# Mutating a helical minibinder against a peptidase A2 domain

The target was a peptidase A2 domain-containing protein from an unclassified member of candidate division NC10.

Target sequence, possibly a single domain of the protein: MGTFSVAVTVAHPTEPGSTARLELLVDTGATISFVPADVLANLGIEPRWAEREFETASGAVIRRRVGVASLAVDGHETITPVVFGEPGDAKVLGAVALDSLGLVVDPIARRLIPRRFLALREFLTLR

Starting binder, 69 residues: DEEFWGRPYELFAELAREAREAGDLRALEILADARMRTQDIKNRNPILDEDVQEEVRGIVEDAIEEIRR

Backbone model:
């Protein structure tokens, strides 16, 4: 399965006046999406919880703050938790956001598709 | 198993739409926390049993109560 990035529009969850667009790597192994902290701060999004631990791909444990943001991908939008990423962190669209958007990975086409299309594809493939 | 997990996720999404329309950031934060905790339970429980289901129901009920307080 190849990796790929998607364009994501980020906004404040209740104050939709400004947005930021960035590329996030689709990573179903990440529970929570990682967005650069400066992008979130620029939108007026503040961290809302005490620091949470995350395990990086190298096995290191990092501590980051979490807040809430609006994420939009391909006309699908959700309100979801986001990690305030530090420089050097991966920028990822994670499992919670993907579930809330109703999107899944199409590993053949290397893109996101609506979840219900996955069930249809599996049906057609089995015959 | 996927049918069970869809129920709390759909409820969280519905409540989040209502909270967003109301401009209720506090409710959105409570729902986001509940969603993260539910995902953590799913991640560490590859097999769905009655104890897991009860824990998730507790998270959902607690979130609804907190929003209404």
């Amino acid at each position: 399965m190849g990796t790929f990035s998607v364009a994501v529009t980020v906004a404040h969850p209740t104050e939709p006046g400004s947005t930021a667009r960035l590329e996030l790597l689709v990573d179903t192994g990440a529970t929570i999406s990682f967005v650069p902290a400066d992008v979130l701060a620029n939108l007026g999004i503040e961290p809302r919880w005490a620091e949470r631990e995350f395990e990086t791909a190298s096995g290191a444990v990092i501590r980051r703050r979490v807040g809430v943001a609006s994420l939009a991908v391909d006309g699908h939008e959700t309100i979801t938790p986001v990690v305030f990423g530090e420089p050097g962190d991966a920028k990822v669209l994670g499992a919670v956001a993907l579930d809330s958007l109703g999107l899944v990975v199409d590993p053949i086409a290397r893109r996101l598709i609506p979840r219900r299309f996955l069930a249809l594809r599996e049906f057609l493939t089995l015959r | 198993d996927e049918e069970f997990w869809g129920r709390p996720y759909e409820l969280f999404a519905e409540l989040a739409r209502e909270a967003r329309e109301a401009g209720d950031l506090r409710a959105l934060e409570i729902l986001a926390d509940a969603r993260m905790r539910t995902q953590d339970i799913k991640n560490r429980n590859p097999i769905l049993d009655e104890d897991v289901q009860e824990e998730v129901r507790g998270i959902v009920e607690d979130a609804i109560e907190e929003i209404r307080r």

The site combined a largely hydrophobic patch, including target I32, W49, I79, P81 and V96, with charged residues such as target R48, R52 and D99. The starting binder met it mainly through helix 2. All structures and binding outcomes here were computed, with no experimental measurement behind them.

Each design was compared with the parent sequence, meaning the best binder up to that point. All mutations were in the binder, and target residues are marked as such.

## Design 1: R20T, G23H, D33R, Q39K

In helix 1, R20 formed a salt bridge with target E77 and lay against target I79, while loop residue G23 grazed target T14. In helix 2, D33 touched target W49, and Q39 met target T31 and V96. Together, the mutations greatly weakened predicted binding. No reliable pose emerged, so the loss could not be traced to any one contact.

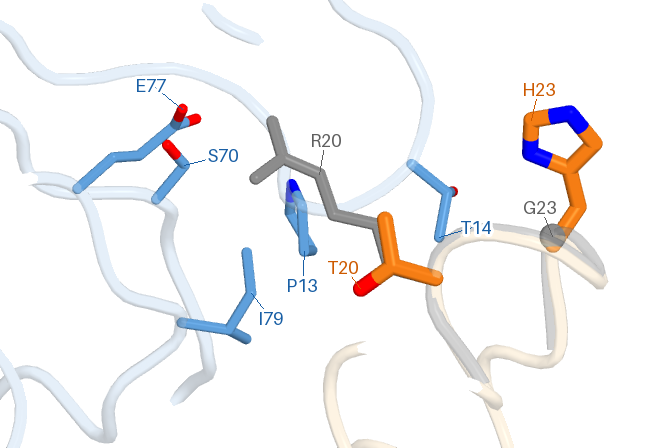
R20T and G23H overlaid on the parent pose, with old side chains gray, new ones orange, and target P13, T14, E77 and I79 blue. Throughout, dashed lines are the polar contacts of just the one model drawn; a bond that most other predictions lack is treated as absent in the text.

## Design 2: A32V, R35A, M36D, Q39I

Along helix 2, A32 and M36 both rested on target W49 and P81, R35 and Q39 shared target V96, and R35 paired with target D99. Incorporating these mutations was predicted to reduce affinity sharply. The binder could not be placed with confidence, and putting aspartate's charge on a hydrophobic patch was one plausible cause.

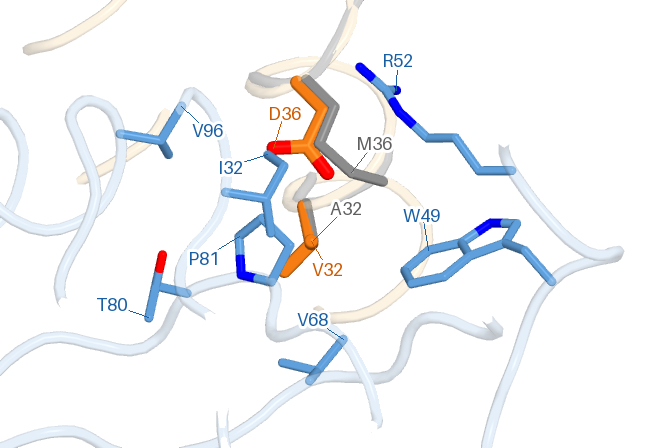
M36D and A32V overlaid on the parent pose near target I32, W49 and P81.

## Design 3: R35Y

R35 lay across target V96 and formed a salt bridge with target D99. The R35Y variant's computed affinity seemed far lower than that of the parent sequence. Tyrosine touched target V96 and S100 but gave up the salt bridge. A16 gained target I79, while D33 lost target W49 and M36 lost target V66, suggesting that the rigid ring disturbed the seating of helix 2.

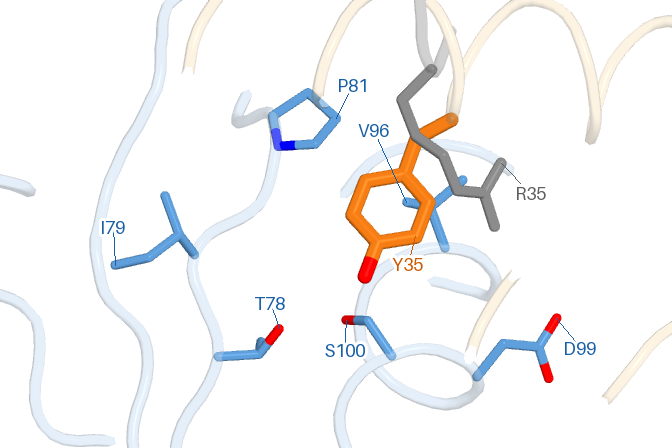
R35Y beside target V96, D99 and S100.

## Design 4: L28V

L28, in helix 2, leaned on target I79. The predicted consequence of L28V was roughly preserved binding, and the mutation was not kept. Valine met target V68 instead, A32 traded target W49 for target V68, and L25 reached target H12. The gains and losses apparently balanced.

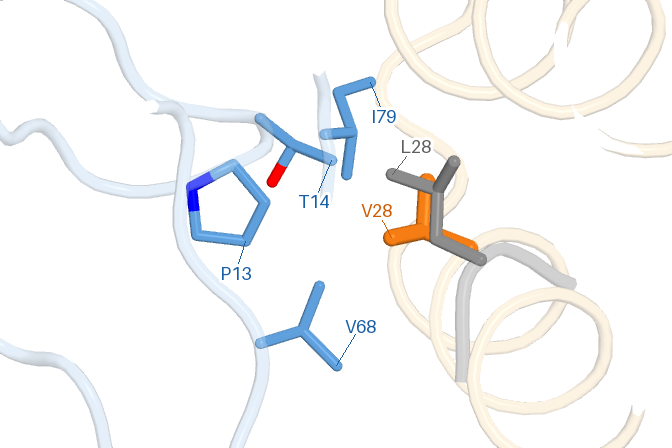
L28V near target V68 and I79.

## Design 5: L28Y, A32T, D33S, R35S

L28 contacted target I79, A32 and D33 shared target W49, and R35 engaged target V96 and D99. With these mutations, the modelled binder held the target much less firmly. It had no dependable pose, perhaps because positions 28 and 32 became crowded while the serines offered too little surface.

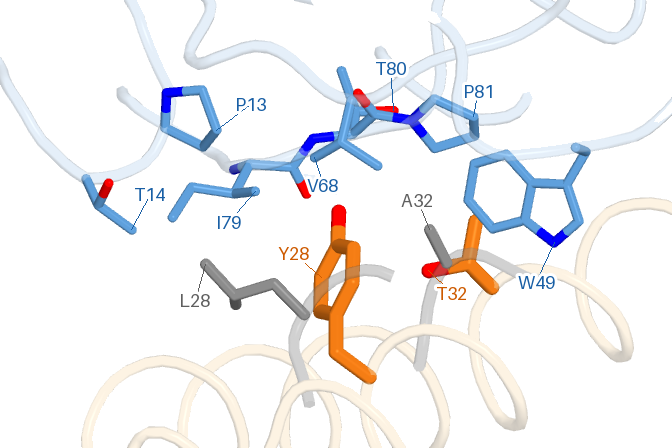
L28Y and A32T with target W49, I79 and P81.

## Design 6: Y9F, R35M, R37E, V52T

Y9, in helix 1, only brushed target D99, and R35 engaged target V96 and D99. Neither R37 in helix 2 nor V52 in helix 3 made lasting contact. The set improved predicted binding and became the parent sequence.

F9 settled against target D99, and M35 kept target V96. K42 now supplied the salt bridge to target D99, while A16 gained target I79 and Q39 gained target A95. Methionine's flexible, nonpolar chain plausibly suited the valine beneath it, but no single mutation could be credited.

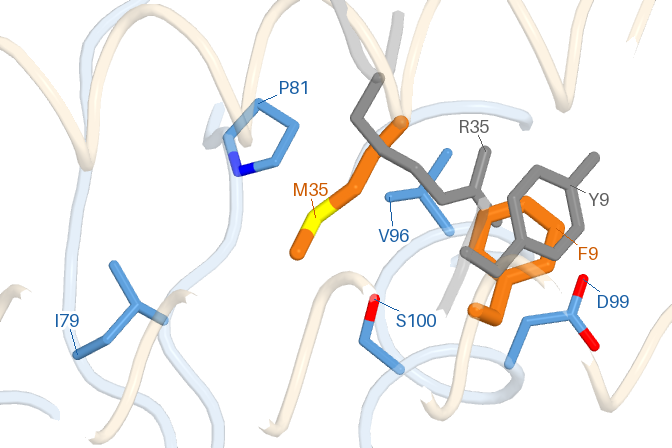
R35M and Y9F beside target V96, D99 and S100.

## Design 7: F9L, E10R, E29I, A32E

F9 touched target D99, E10 and E29 formed salt bridges with target R115 and R48 respectively, and A32 sat on target W49 and P81. Incorporating the mutations was expected to cut affinity severely. No trustworthy pose was found. Likely burdens were the removal of two acidic partners for arginine and a new charge on the hydrophobic patch.

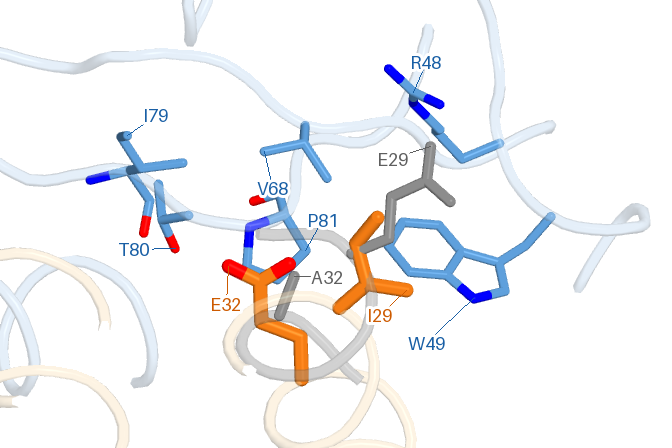
A32E and E29I near target R48, W49 and P81.

## Design 8: L25M

L25, early in helix 2, made only glancing contact with target P13, T14 and R48. Compared with the parent sequence, the L25M variant appeared to have higher computed affinity, and it was carried forward. Methionine packed against target P13 and T14, probably because its longer chain reached that loop more easily.

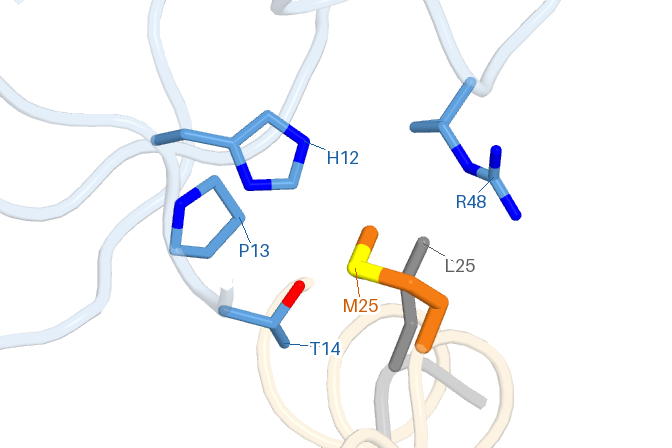
L25M beside target P13, T14 and R48.

## Design 9: F9L

The F9 ring rested against target D99. The predicted consequence of F9L alone was greatly weakened binding. Leucine still touched target D99, although E2 lost target L118. The flat ring may have supported helix 1 better, but the contacts did not fully explain so large a drop.

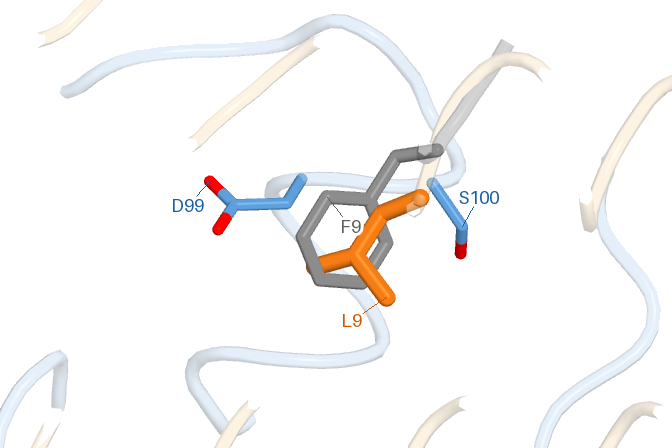
F9L next to target D99 and S100.

## Design 10: F9V, M25T, E29W, M36W

F9 met target D99, M25 met target P13 and T14, E29 engaged target R48 and W49, and M36 covered target I32, W49 and P81. With these mutations, the binder was predicted to hold the target far less firmly. Its placement was uncertain. Losing the F9 ring may have sufficed, and the tryptophans could have added crowding.

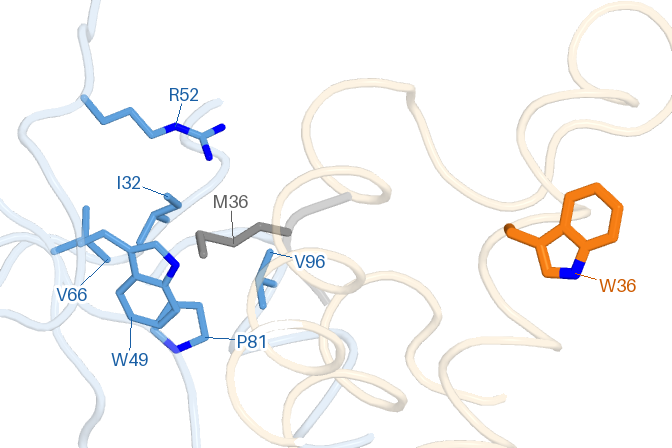
M36W overlaid on the parent pose among target I32, W49 and P81.

## Design 11: R20G

R20 lay against target P13 and I79 and paired with target E77. R20G improved predicted binding and joined the parent sequence. Glycine only skimmed the target, and A16 lost target I79. However, L28 gained target P13, and D33 both packed against and hydrogen-bonded to target W49. Removing the long side chain may have let helix 2 settle better, outweighing the lost salt bridge.

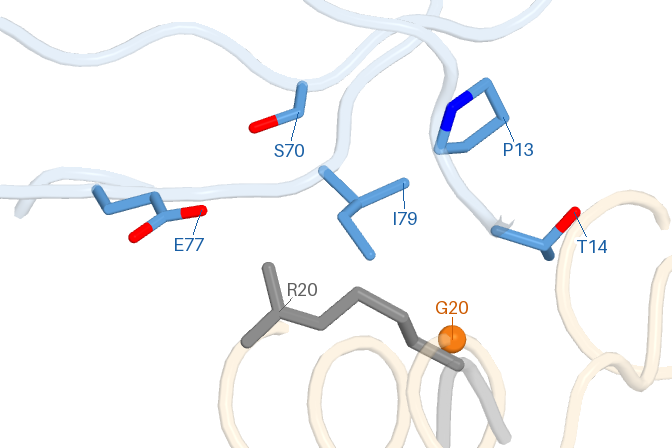
R20G near target P13, E77 and I79.

## Design 12: D33I

D33 rested on target W49 and hydrogen-bonded to it. Incorporating D33I was predicted to leave affinity about the same, and aspartate was retained. Isoleucine touched target W49 without the hydrogen bond, while M36 lost contact with that ring. The added nonpolar surface may have offset both losses.

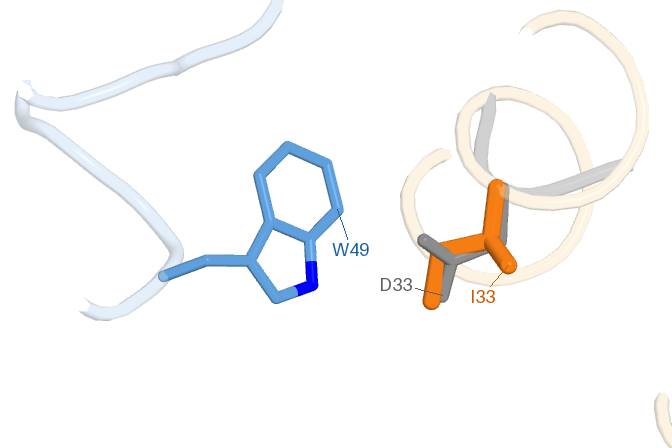
D33I against target W49.

## Design 13: E2P, L28Q, M36Q, K42E

E2 paired with target R115, touched target L118 and lay near the like charge of target D99, the partner of K42. L28 covered target P13 and I79, and M36 covered target I32, W49 and P81. The variant's modelled affinity seemed far below that of the parent sequence. No convincing pose formed, possibly because hydrophobic contacts turned polar and E42 repelled target D99.

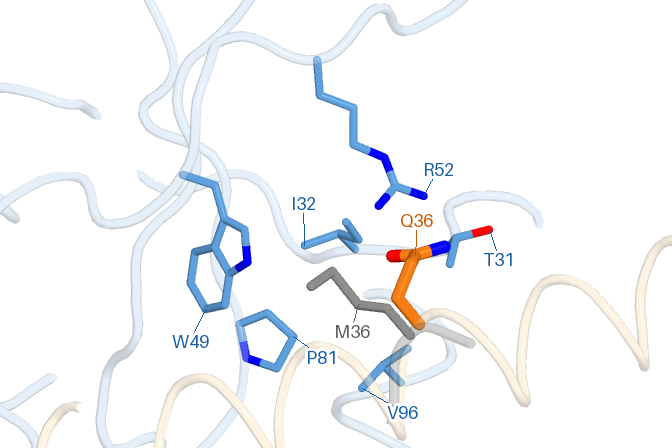
M36Q overlaid on the parent pose near target I32, W49 and P81.

## Design 14: M35G

M35 pressed against target V96. The computed consequence of M35G was much weaker binding. Glycine scarcely reached target V96, E10 lost its salt bridge to target R115, and L28 lost target P13, although E2 no longer lay near target D99. Glycine probably left a gap and may also have loosened helix 2.

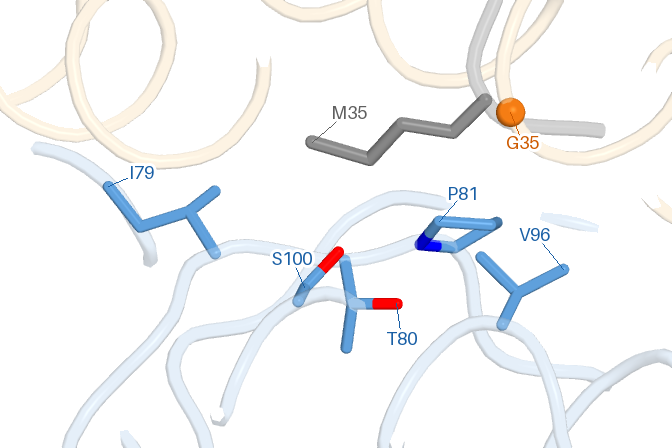
M35G with target I79, P81 and V96.

## Design 15: D40T

D40, in helix 2, formed a salt bridge with target R52. With D40T, the modelled binder held the target about as firmly, and the mutation was not adopted. Threonine made only faint contact with target R52, suggesting that this salt bridge contributed little overall.

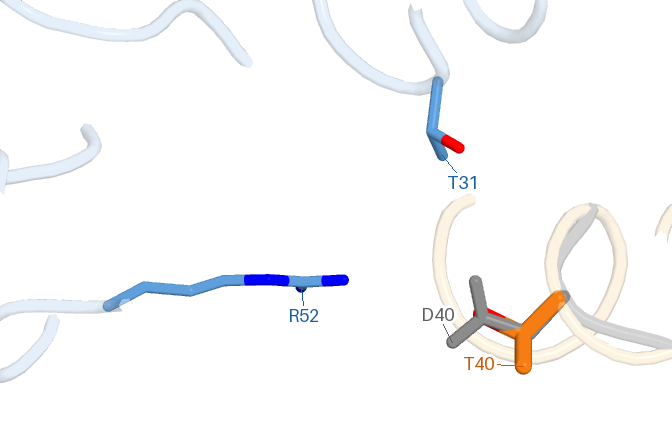
D40T beside target T31 and R52.

## Design 16: E10Q, A16D, E29V, Q39M

E10 and E29 paired with target R115 and R48 respectively, A16 grazed target I79, and Q39 touched target T31, A95 and V96. The combination severely weakened predicted binding. With no reliable pose, the cause stayed open, though two lost salt bridges and a new charge near target I79 were candidates.

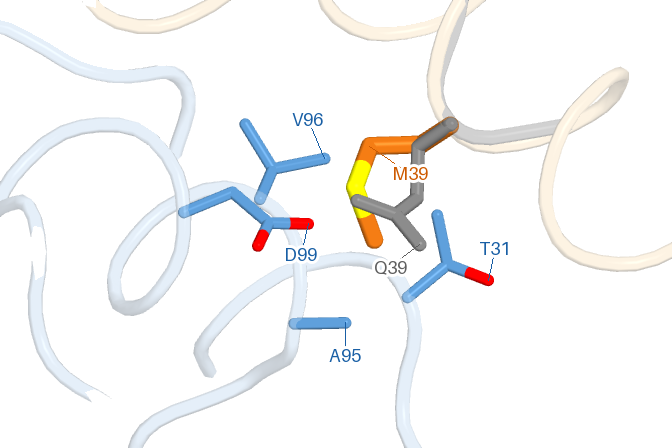
Q39M overlaid on the parent pose near target T31, A95 and V96.

## Design 17: E29R, M35N, D40E, K42Y

E29, D40 and K42 formed salt bridges with target R48, R52 and D99 respectively, and M35 covered target V96. Incorporating these mutations was predicted to reduce affinity greatly.

The binder took a different pose, in which R29 and E40 made no lasting contact. N35 touched target A95 and hydrogen-bonded to target D99, while Y42 met target D106, P107 and L118 and hydrogen-bonded to target R127. These contacts apparently could not replace the original charge pairing and packing.

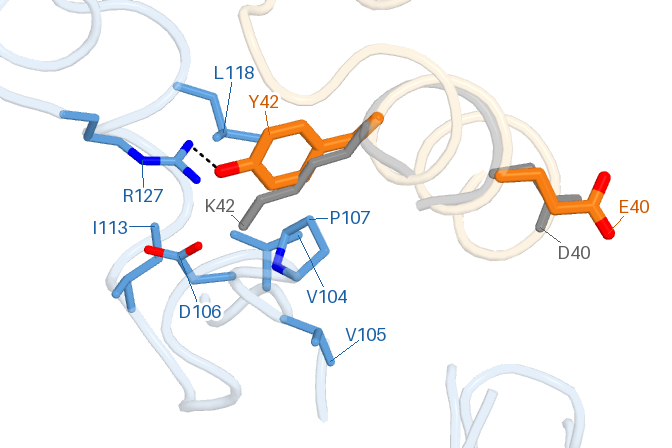
K42Y and D40E, with the parent binder overlaid on the new pose, near target D106, P107, L118 and R127.

## Design 18: F9N

F9 lay against target D99. Seemingly, the F9N variant's predicted affinity was lower than that of the parent sequence. Asparagine kept the contact and added a hydrogen bond to target D99. A13 gained target S100 and M36 gained target V66, while E2 left target D99 and lost its salt bridge to target R115. The hydrogen bond may have partly made up for the missing ring, which would fit a milder loss than with leucine.

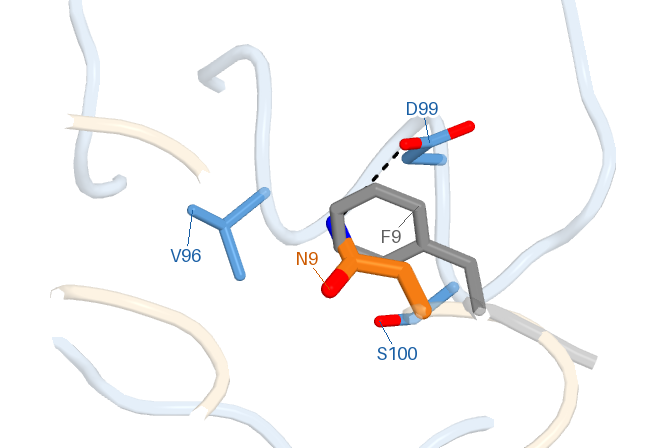
F9N beside target V96, D99 and S100.

## Design 19: G6Y, F9R, L28W, D40W

G6 brushed target R115, F9 met target D99, L28 covered target P13 and I79, and D40 paired with target R52. With these mutations, the binder was expected to hold the target far less firmly. No pose could be assigned confidently. Every replacement was larger, so crowding was a reasonable guess.

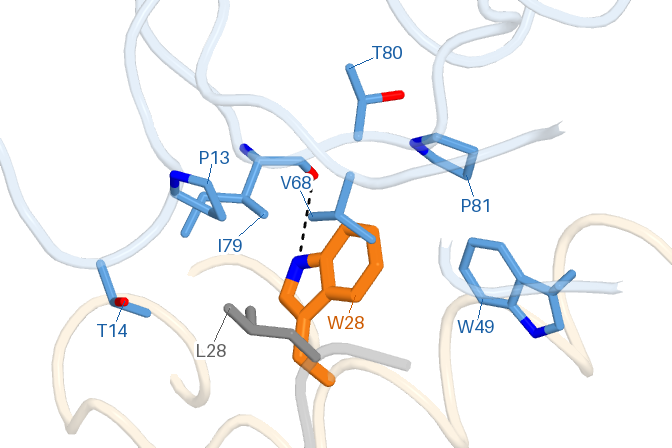
L28W near target P13, V68 and I79.

## The resulting binder

The best binder was design 11, which carried Y9F, R20G, L25M, R35M, R37E and V52T. It had a confidently modelled interface and was predicted to bind far better than the starting binder.

Final sequence: DEEFWGRPFELFAELAREAGEAGDMRALEILADAMMETQDIKNRNPILDEDTQEEVRGIVEDAIEEIRR

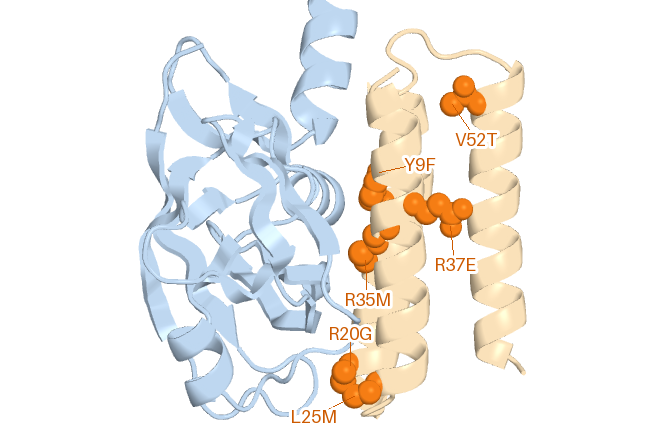
The whole final complex, with the target pale blue, the binder pale orange and side chains that differ from the start as orange spheres.

## What this target wants from a binder

The predictions favored a helix 2 face of small or moderately sized nonpolar side chains: M25 on target P13 and T14, L28 on target P13 and I79, A32 and M36 on target W49 and P81, and M35 on target V96. Single mutations supported methionine over leucine at 25, a long, flexible chain over tyrosine or glycine at 35, and valine as tolerable at 28. In helix 1, they favored phenylalanine over leucine or asparagine at 9, and glycine over arginine at 20. The preferences at 32 and 36 were less certain, because those positions changed only in combinations.

Around this core, the favored model placed E2 and E10 by target R115, E29 by target R48, K42 by target D99, and Q39 and N43 by target T31, although none of these was tested alone. Some polar contacts appeared dispensable, since position 33 accepted isoleucine and position 40 accepted threonine.

The predictions argued against removing the ring at 9 or putting tyrosine or glycine at 35. They also disfavored combinations that brought charge, polarity or large aromatic side chains onto the hydrophobic patch, or that reversed the binder charges around it.